# Designing a minibinder against a MOSC domain protein from Rhodobacterales

Target sequence: MQRMLERHAQSGRIEWIGLRPARREALDAVESAVVSLDGLDGDHGRAGKRAVTLIQAEHLPVIAALLGRDAVTAQDLRRNLVVSGINLAAFRKGALQVGSAVLCIEGPCPPCSRMEETFGPGGYSAVRGHGGWYASVVTPGRVAIGEAVRAPDVDGQRVAGTDDMKSAQSEPE

Starting minibinder: GQEEEIEAIEELQDAVDEIMDIMMYRLRQLQPYMGPGAYKRVLRAIIEIEDRMDEFIEELFRRVEAQ

In silico complex, binder last:
């Protein structure tokens, strides 16, 4: 509790959405996407812990600064979603609502060795720790630029208990 | 079952990422002592290894998911 904030200072926002049509192909920037258990429709991703990738918009200038560049983009890093205004690390191993979908943040994206080629010497290390997060899909839905990113409402399981007047199951410790 | 197979493939994927991290860390330590041609050749070899492993992992997933 004291180490982790119990609430986030603000909701986040979806700033950019990219679909990876195949390995090593440029991402298609889109205004919205359907989220299924396999990840974003039209994306090269697959079901599992790495179905969707996210990066904090605030980390892109950090990587750029470490490289001595003006800018680095999600396109350069091949991430699906750019999210601003919320700390994705605080959701590690936890649920995150993105638009109408719910994701589980599974772990950090490692840099790939191609980052060293793309950015030159030091590119791999500059991305390390700032390269974003893998996520699995808990609840399908939809994402669109400008939509909120927040902790999900805990009432989802409450649908099963509404007829019985049962308390919602506790999900926080 | 299929769920256990997928988890095993995901563990292999994690292991590949760890191995790449080690190789890239060591290449970076050597970079100041290499000519630029040698550095590029070793880096290209590491990139090719990663690409091949990623392709193999993708095929493993396709086979399991097709069951």

All structures and outcomes here were computed with a structural model, so they are plausible predictions that no experiment has checked.

## 1. E10D+M24L+D51Y

The first step, E10D+M24L+D51Y, scored far below the starting design, which remained the incumbent. Originally, binder E10 hydrogen-bonded to the backbone of target K49, M24 lay against target S113, E116 and Y124, and D51 formed salt bridges with target R24 and R114. The variant could not be placed reliably. Losing the charge at 51 may have hurt, but all three replacements disturbed contact sites.

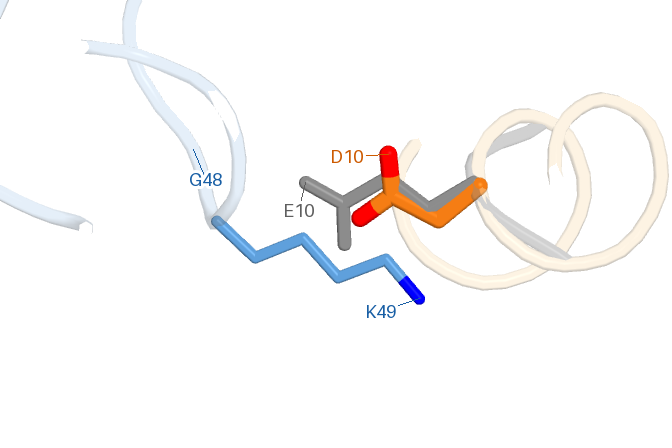
E10D, overlaid on the earlier pose near target G48 and K49, with the old side chain gray, the new one orange and target residues blue. Only one of the repeated predictions is pictured each time, with dashes for its possible hydrogen bonds; some don't hold up in repeat predictions, and the text doesn't count them.

## 2. E10R+Q31D+D51E

E10R+Q31D+D51E was inferior by the score, and its docking was uncertain. Binder Q31 had only grazed target P121, and D51E preserved the charge facing the target's arginines. E10R put a positive side chain beside target K49, so repulsion was a plausible, though unisolated, cause.

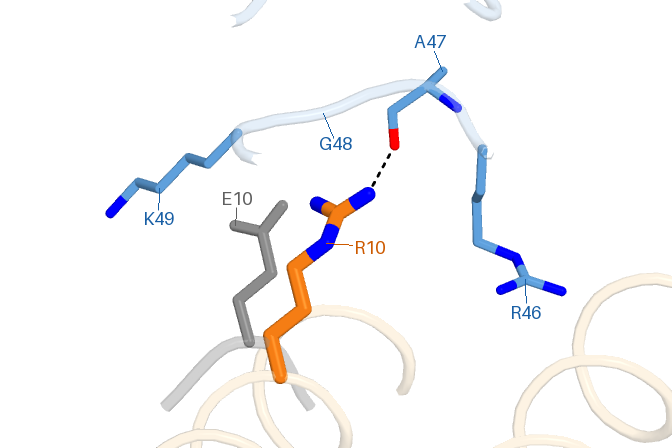
E10R beside target R46, A47, G48 and K49.

## 3. M24L+I46V+F61I

With M24L+I46V+F61I, the modelled interface deteriorated sharply and no dependable pose emerged. Binder I46 had scarcely reached target S113, whereas F61 rested on target R46 and M24 on S113, E116 and Y124. All three replacements stayed hydrophobic, suggesting that shape mattered at one or more of these sites.

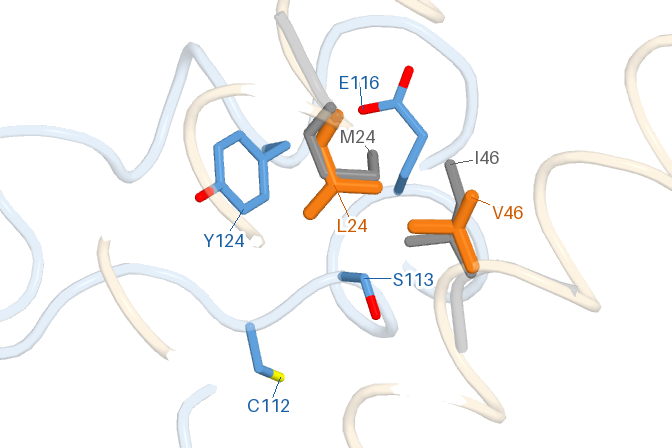
M24L and I46V, overlaid on the earlier pose near target C112, S113, E116 and Y124.

## 4. E3Q+E65L

E3Q+E65L scored above the starting design and became the incumbent. Binder position 3 had no lasting target contact in either form, and position 65 merely brushed target R46 before and after. Elsewhere, binder Q13 gained a hydrogen bond to R46. That may have helped, but the contacts at the replaced positions did not explain the gain.

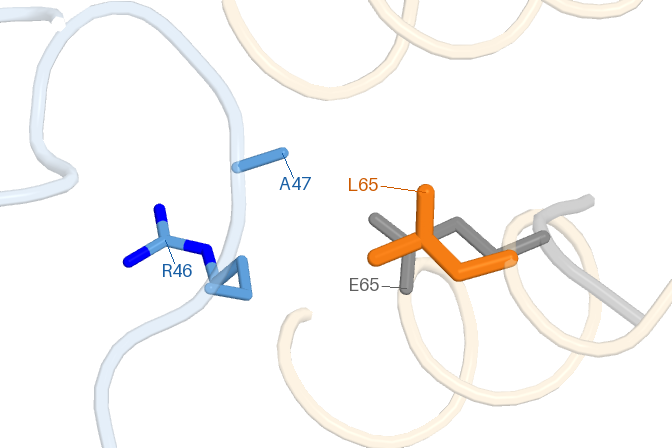
E65L near target R46 and A47.

## 5. E10Y+D14W+E58H

E10Y+D14W+E58H fell far below the incumbent's score, leaving the binder's placement unresolved. Binder D14 had paired with target K49 and R50, E10 had also engaged K49, and E58 had bridged to target R23 while hydrogen-bonding to H44. Exchanging three acids for rings probably cost charge complementarity with this basic surface.

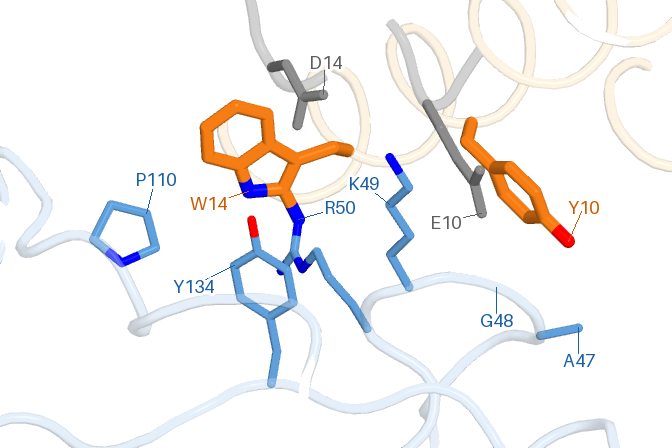
E10Y and D14W near target K49, R50, P110 and Y134.

## 6. L43I+D51S+E58Y

The next step, L43I+D51S+E58Y, was also greatly inferior by the score, with no trustworthy pose. It removed the binder acids that had paired with target R23, R24 and R114. It also moved the branch point of binder L43, which had lain against target E116 and E117. Either charge or fit could have been responsible.

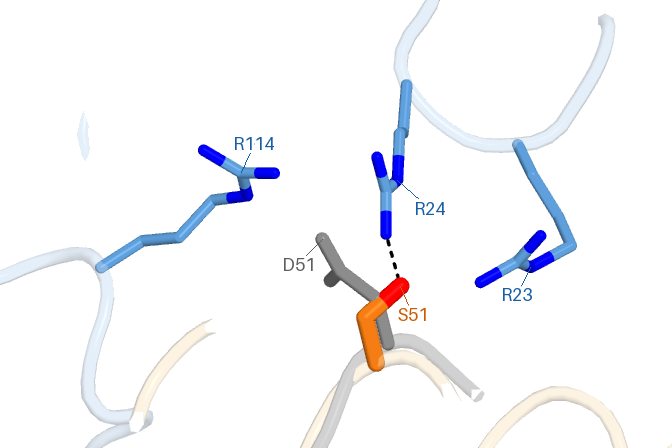
D51S near target R23, R24 and R114.

## 7. M24G+Y39H

The modelled interface deteriorated severely with M24G+Y39H, and no clear arrangement was found. Glycine removed the binder side chain covering target S113, E116 and Y124, and it tends to destabilize helices. Histidine at binder position 39 may have been too short to reproduce the tyrosine's hydrogen bond to E116.

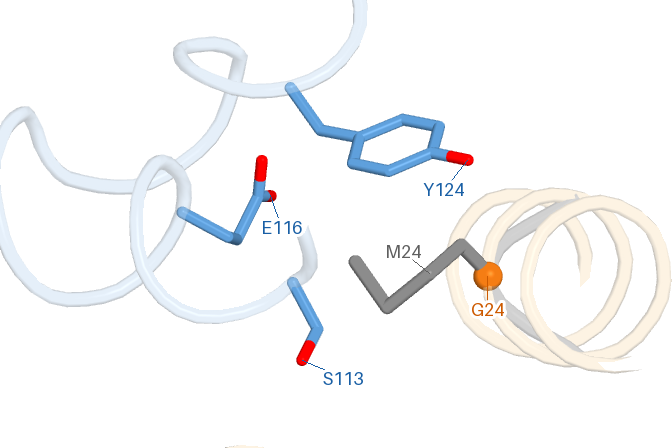
M24G, overlaid on the earlier pose near target S113, E116 and Y124.

## 8. E10N+D21F+D54N

E10N+D21F+D54N was superior by the score and took over as the incumbent. Binder N10 still lay against target K49, but exchanged the hydrogen bond to that residue's backbone for bonds to the A47 backbone and to R50. An amide can both donate and accept hydrogen bonds, which may have suited this loop.

Binder F21 leaned on target R128, giving up the aspartate's salt bridge there and its hydrogen bond to Y124. Position 54 stayed peripheral. Meanwhile, binder I6, F61 and L65 settled against target A47, and E55 lost its bridge to target R24. No single replacement could be credited.

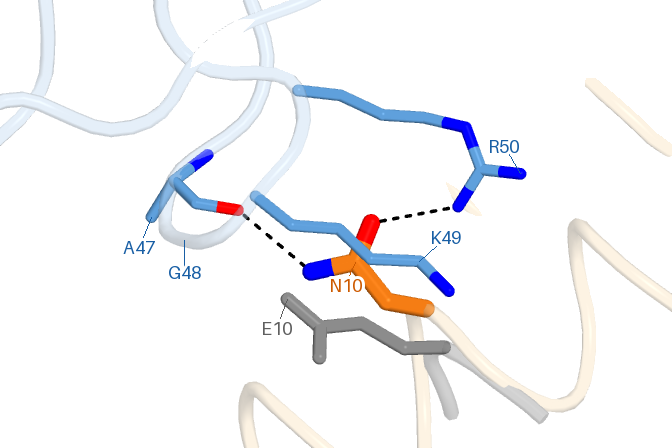
E10N beside target A47, G48, K49 and R50.

## 9. D14F+R44K+E55S

D14F+R44K+E55S scored far below the incumbent. Binder F14 held no stable contact where the aspartate had bridged target K49 and R50. Binder K44 lost the arginine's pairing with target E117, and S55 only skimmed target R23, the former salt-bridge partner of E55. Binder I6 and N10 also lost contacts with target A47, so the disruption appeared to spread along the first helix.

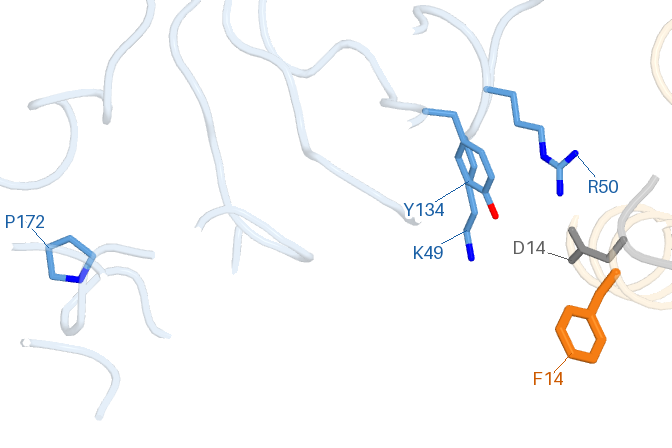
D14F near target K49, R50 and Y134.

## 10. M24F+L43K

Under M24F+L43K, the modelled interface deteriorated markedly and the pose became unreliable. Both binder residues had rested against target E116. Lysine might have been expected to suit E116 and E117, but any such benefit did not rescue the pair. A rigid ring at 24 may have fitted poorly, or the nonpolar surface of L43 may have been missed.

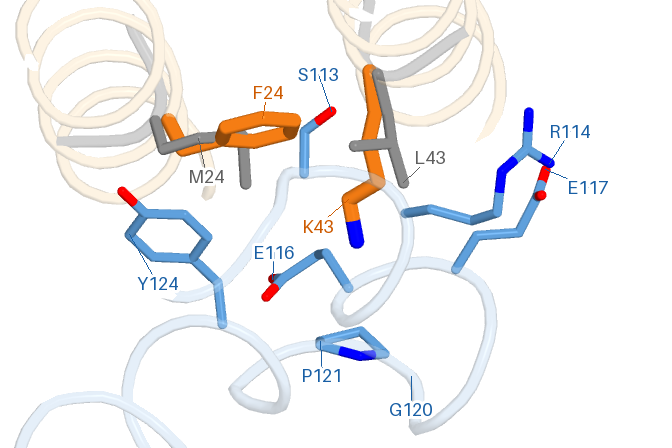
M24F and L43K, overlaid on the earlier pose near target S113, E116, E117 and Y124.

## 11. R28I+L43G+L65A

R28I+L43G+L65A proved far inferior by the score and could not be docked with confidence. Binder R28 had made no persistent target contact, but L43 had covered target E116 and E117, and L65 had met target A47. Trimming both leucines probably removed useful packing, while glycine may also have loosened the second helix.

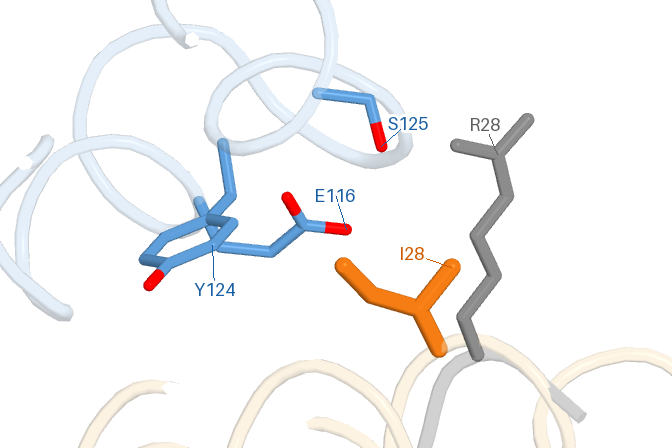
R28I near target E116, Y124 and S125.

## 12. D14E+M24N+I47T

D14E+M24N+I47T landed far below the incumbent's score, without a well-defined pose. Binder D14E kept the charge facing target K49 and R50 but lengthened its reach. The other replacements made M24 and I47 smaller and more polar. Both had packed around target S113, so the result suggested that this patch favored nonpolar cover.

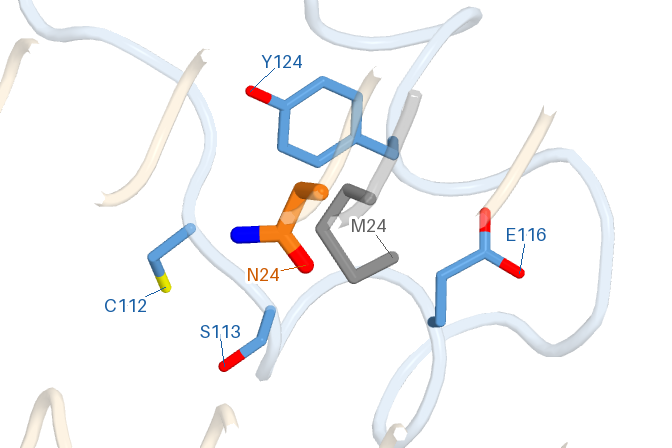
M24N near target C112, S113, E116 and Y124.

## 13. N10Q+M20H+I57Q

The modelled interface deteriorated greatly after N10Q+M20H+I57Q, and the binder's position was left in doubt. Glutamine's extra carbon may have displaced the amide with which binder N10 bonded to target A47 and R50. However, binder I57 had lain on target R46 and M20 had lightly touched S113 and Y124, so making those positions polar could also have hurt.

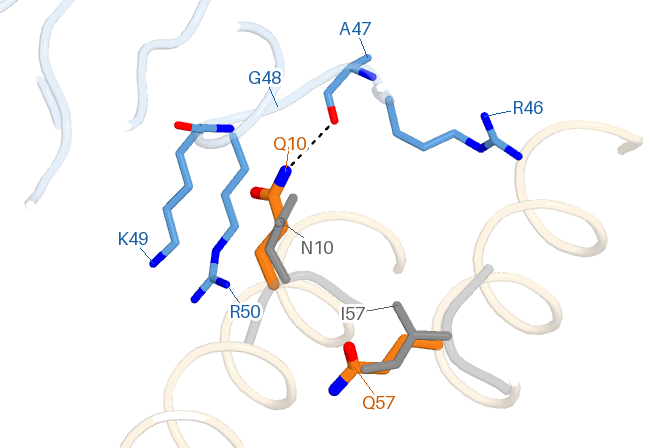
N10Q and I57Q near target R46, A47, K49 and R50.

## 14. Q13S+I46R+E50L

Q13S+I46R+E50L scored far lower than the incumbent and gave no credible pose. Binder E50 had rested on target C112 and hydrogen-bonded to both the backbone and side chain of S113, which a leucine side chain cannot do. Serine shortened binder Q13, which had reached target R46 and R50, while I46R added bulk and charge near S113. Any of these could have contributed.

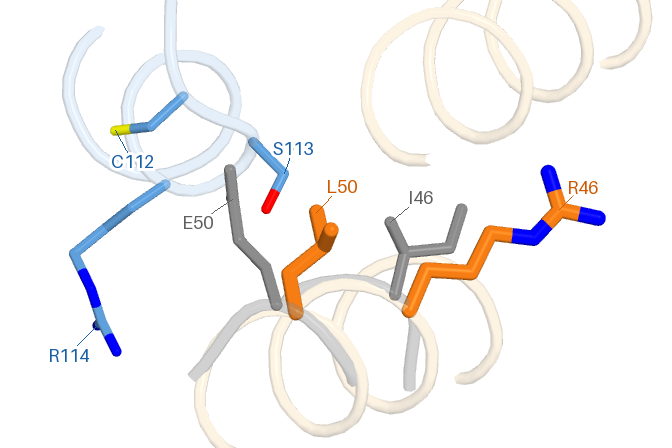
E50L and I46R, overlaid on the earlier pose near target C112, S113 and R114.

## 15. R28K+F61N+L65I

R28K+F61N+L65I scored about level with the incumbent, which was retained. Binder N61 kept contact with target R46 and hydrogen-bonded to the backbone of G45 and A47, perhaps compensating for the lost ring. Binder I65 met A47 as leucine had, and K28 just grazed target S125.

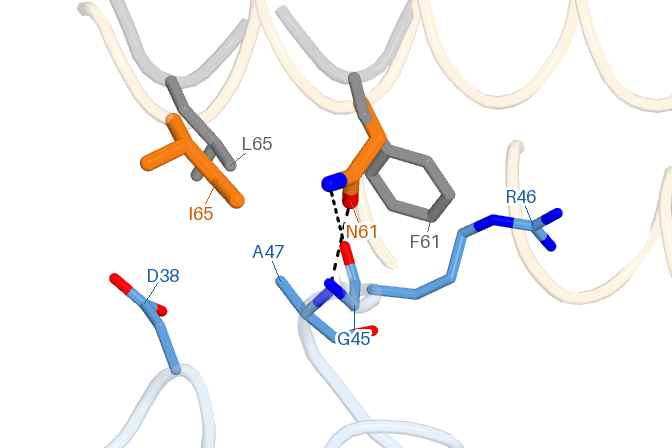
F61N and L65I near target D38, G45, R46 and A47.

## 16. Q2R

With Q2R alone, the modelled interface improved, making this the new incumbent. The binder's glutamine had lacked a regular partner, whereas arginine formed a salt bridge with target D38. The gain belonged to this replacement, and the new charge pair was its likeliest explanation. Other contacts shifted too: binder L65 met D38, E58 paired with target R46, and D51 gained a backbone hydrogen bond to target R23 as E55 lost its bridge there.

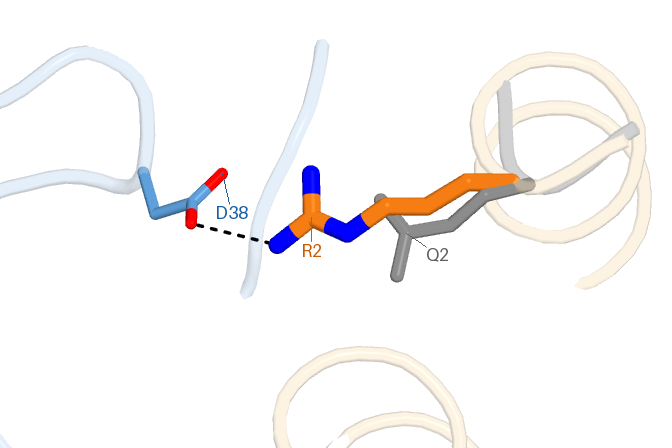
Q2R beside target D38.

## 17. I47V+E55D+R62E

I47V+E55D+R62E scored above the incumbent and replaced it. Binder V47 preserved the isoleucine's packing on target S113, R114 and E117. Where E55 had only skimmed target R23, D55 made a backbone hydrogen bond to it and a salt bridge to R24, while binder D51 gave up its bonds to both.

Binder E62 lay against target H44 and hydrogen-bonded to it, where arginine had found no steady partner. Swapping a positive charge for a negative one near this basic region may have helped, though the replacements were not tested separately.

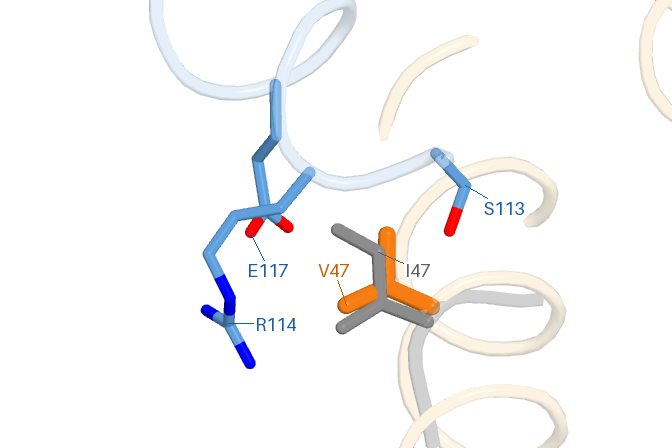
I47V against target S113, R114 and E117.

## 18. E58D+F61M

E58D+F61M left the score essentially unchanged, and the incumbent stayed. The shorter binder D58 kept its salt bridge to target R46 and its contact with R23, but lost the bridge to R20. Binder M61 covered R46 and A47 much as phenylalanine had. Binder D55 gained a bridge to R23 and I57 met R46, possibly offsetting the losses, which included L65's contact with target D38.

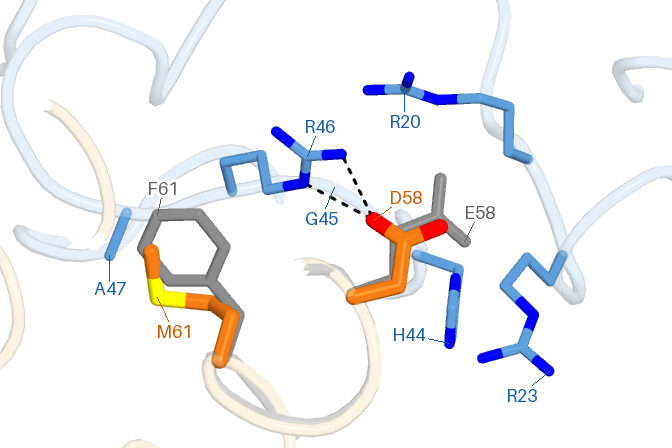
E58D and F61M near target R20, R23, R46 and A47.

## 19. I9L+E58D

I9L+E58D was neither superior nor inferior by the score to any clear degree, and was not carried forward. Binder position 9 had no sustained target contact with either side chain. D58 again kept target R46 and lost R20, while binder I57 gained contact with R46 and D55 lost its backbone hydrogen bond to R23. The R20 bridge therefore seemed dispensable.

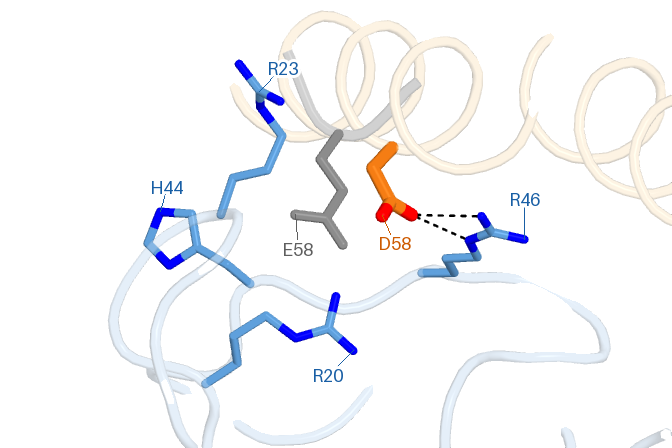
E58D near target R20, R23, H44 and R46.

## What the predictions favored

The best design came from step 17. It carried Q2R+E3Q+E10N+D21F+I47V+D54N+E55D+R62E+E65L, scored far above the start, and had a confidently predicted interface.

Final minibinder: GRQEEIEAINELQDAVDEIMFIMMYRLRQLQPYMGPGAYKRVLRAIVEIEDRMNDFIEELFERVLAQ

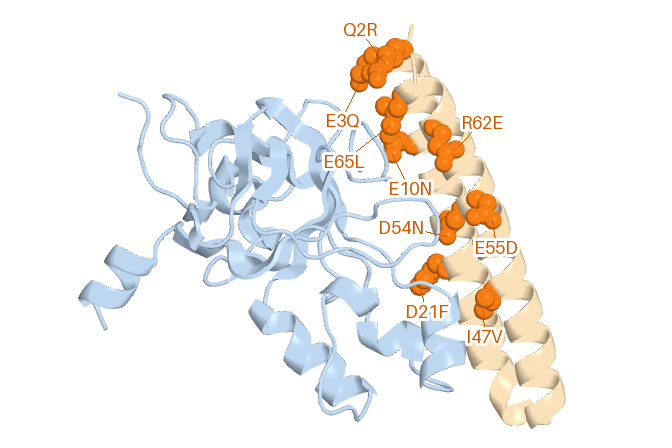
The final complex, with the target pale blue, the binder pale orange and the side chains that differ from the start as orange spheres.

The predictions favored acids facing the target's basic loops: binder D14 and D17 at target K49 and R50, and binder D51, D55, E58 and E59 around target R114, R24, R46 and R23. Position 58 accepted either acid. Positive charge suited particular spots, with binder R2 reaching target D38 and binder R44 pairing with target E117.

Around the target's S113–E117 stretch, they favored nonpolar side chains: methionine at binder position 24, leucine at 43, and valine or isoleucine at 47. Binder E50 and Y39 supplied hydrogen bonds to S113 and E116, and F21 rested on target R128.

Along the target's H44–R50 loop, the preferred design offered hydrogen-bonding groups at binder N10, Q13 and E62, with nonpolar packing from I6 and L65. Position 61 tolerated phenylalanine, methionine or asparagine.

The changes to avoid were aromatic rings in place of the acids at 14, 51 or 58, replacements of M24 or L43, and loss of the hydrogen-bonding group at 50. Each came only alongside other replacements, so these cautions about predicted binding rested on combinations, with no single residue shown to be the cause.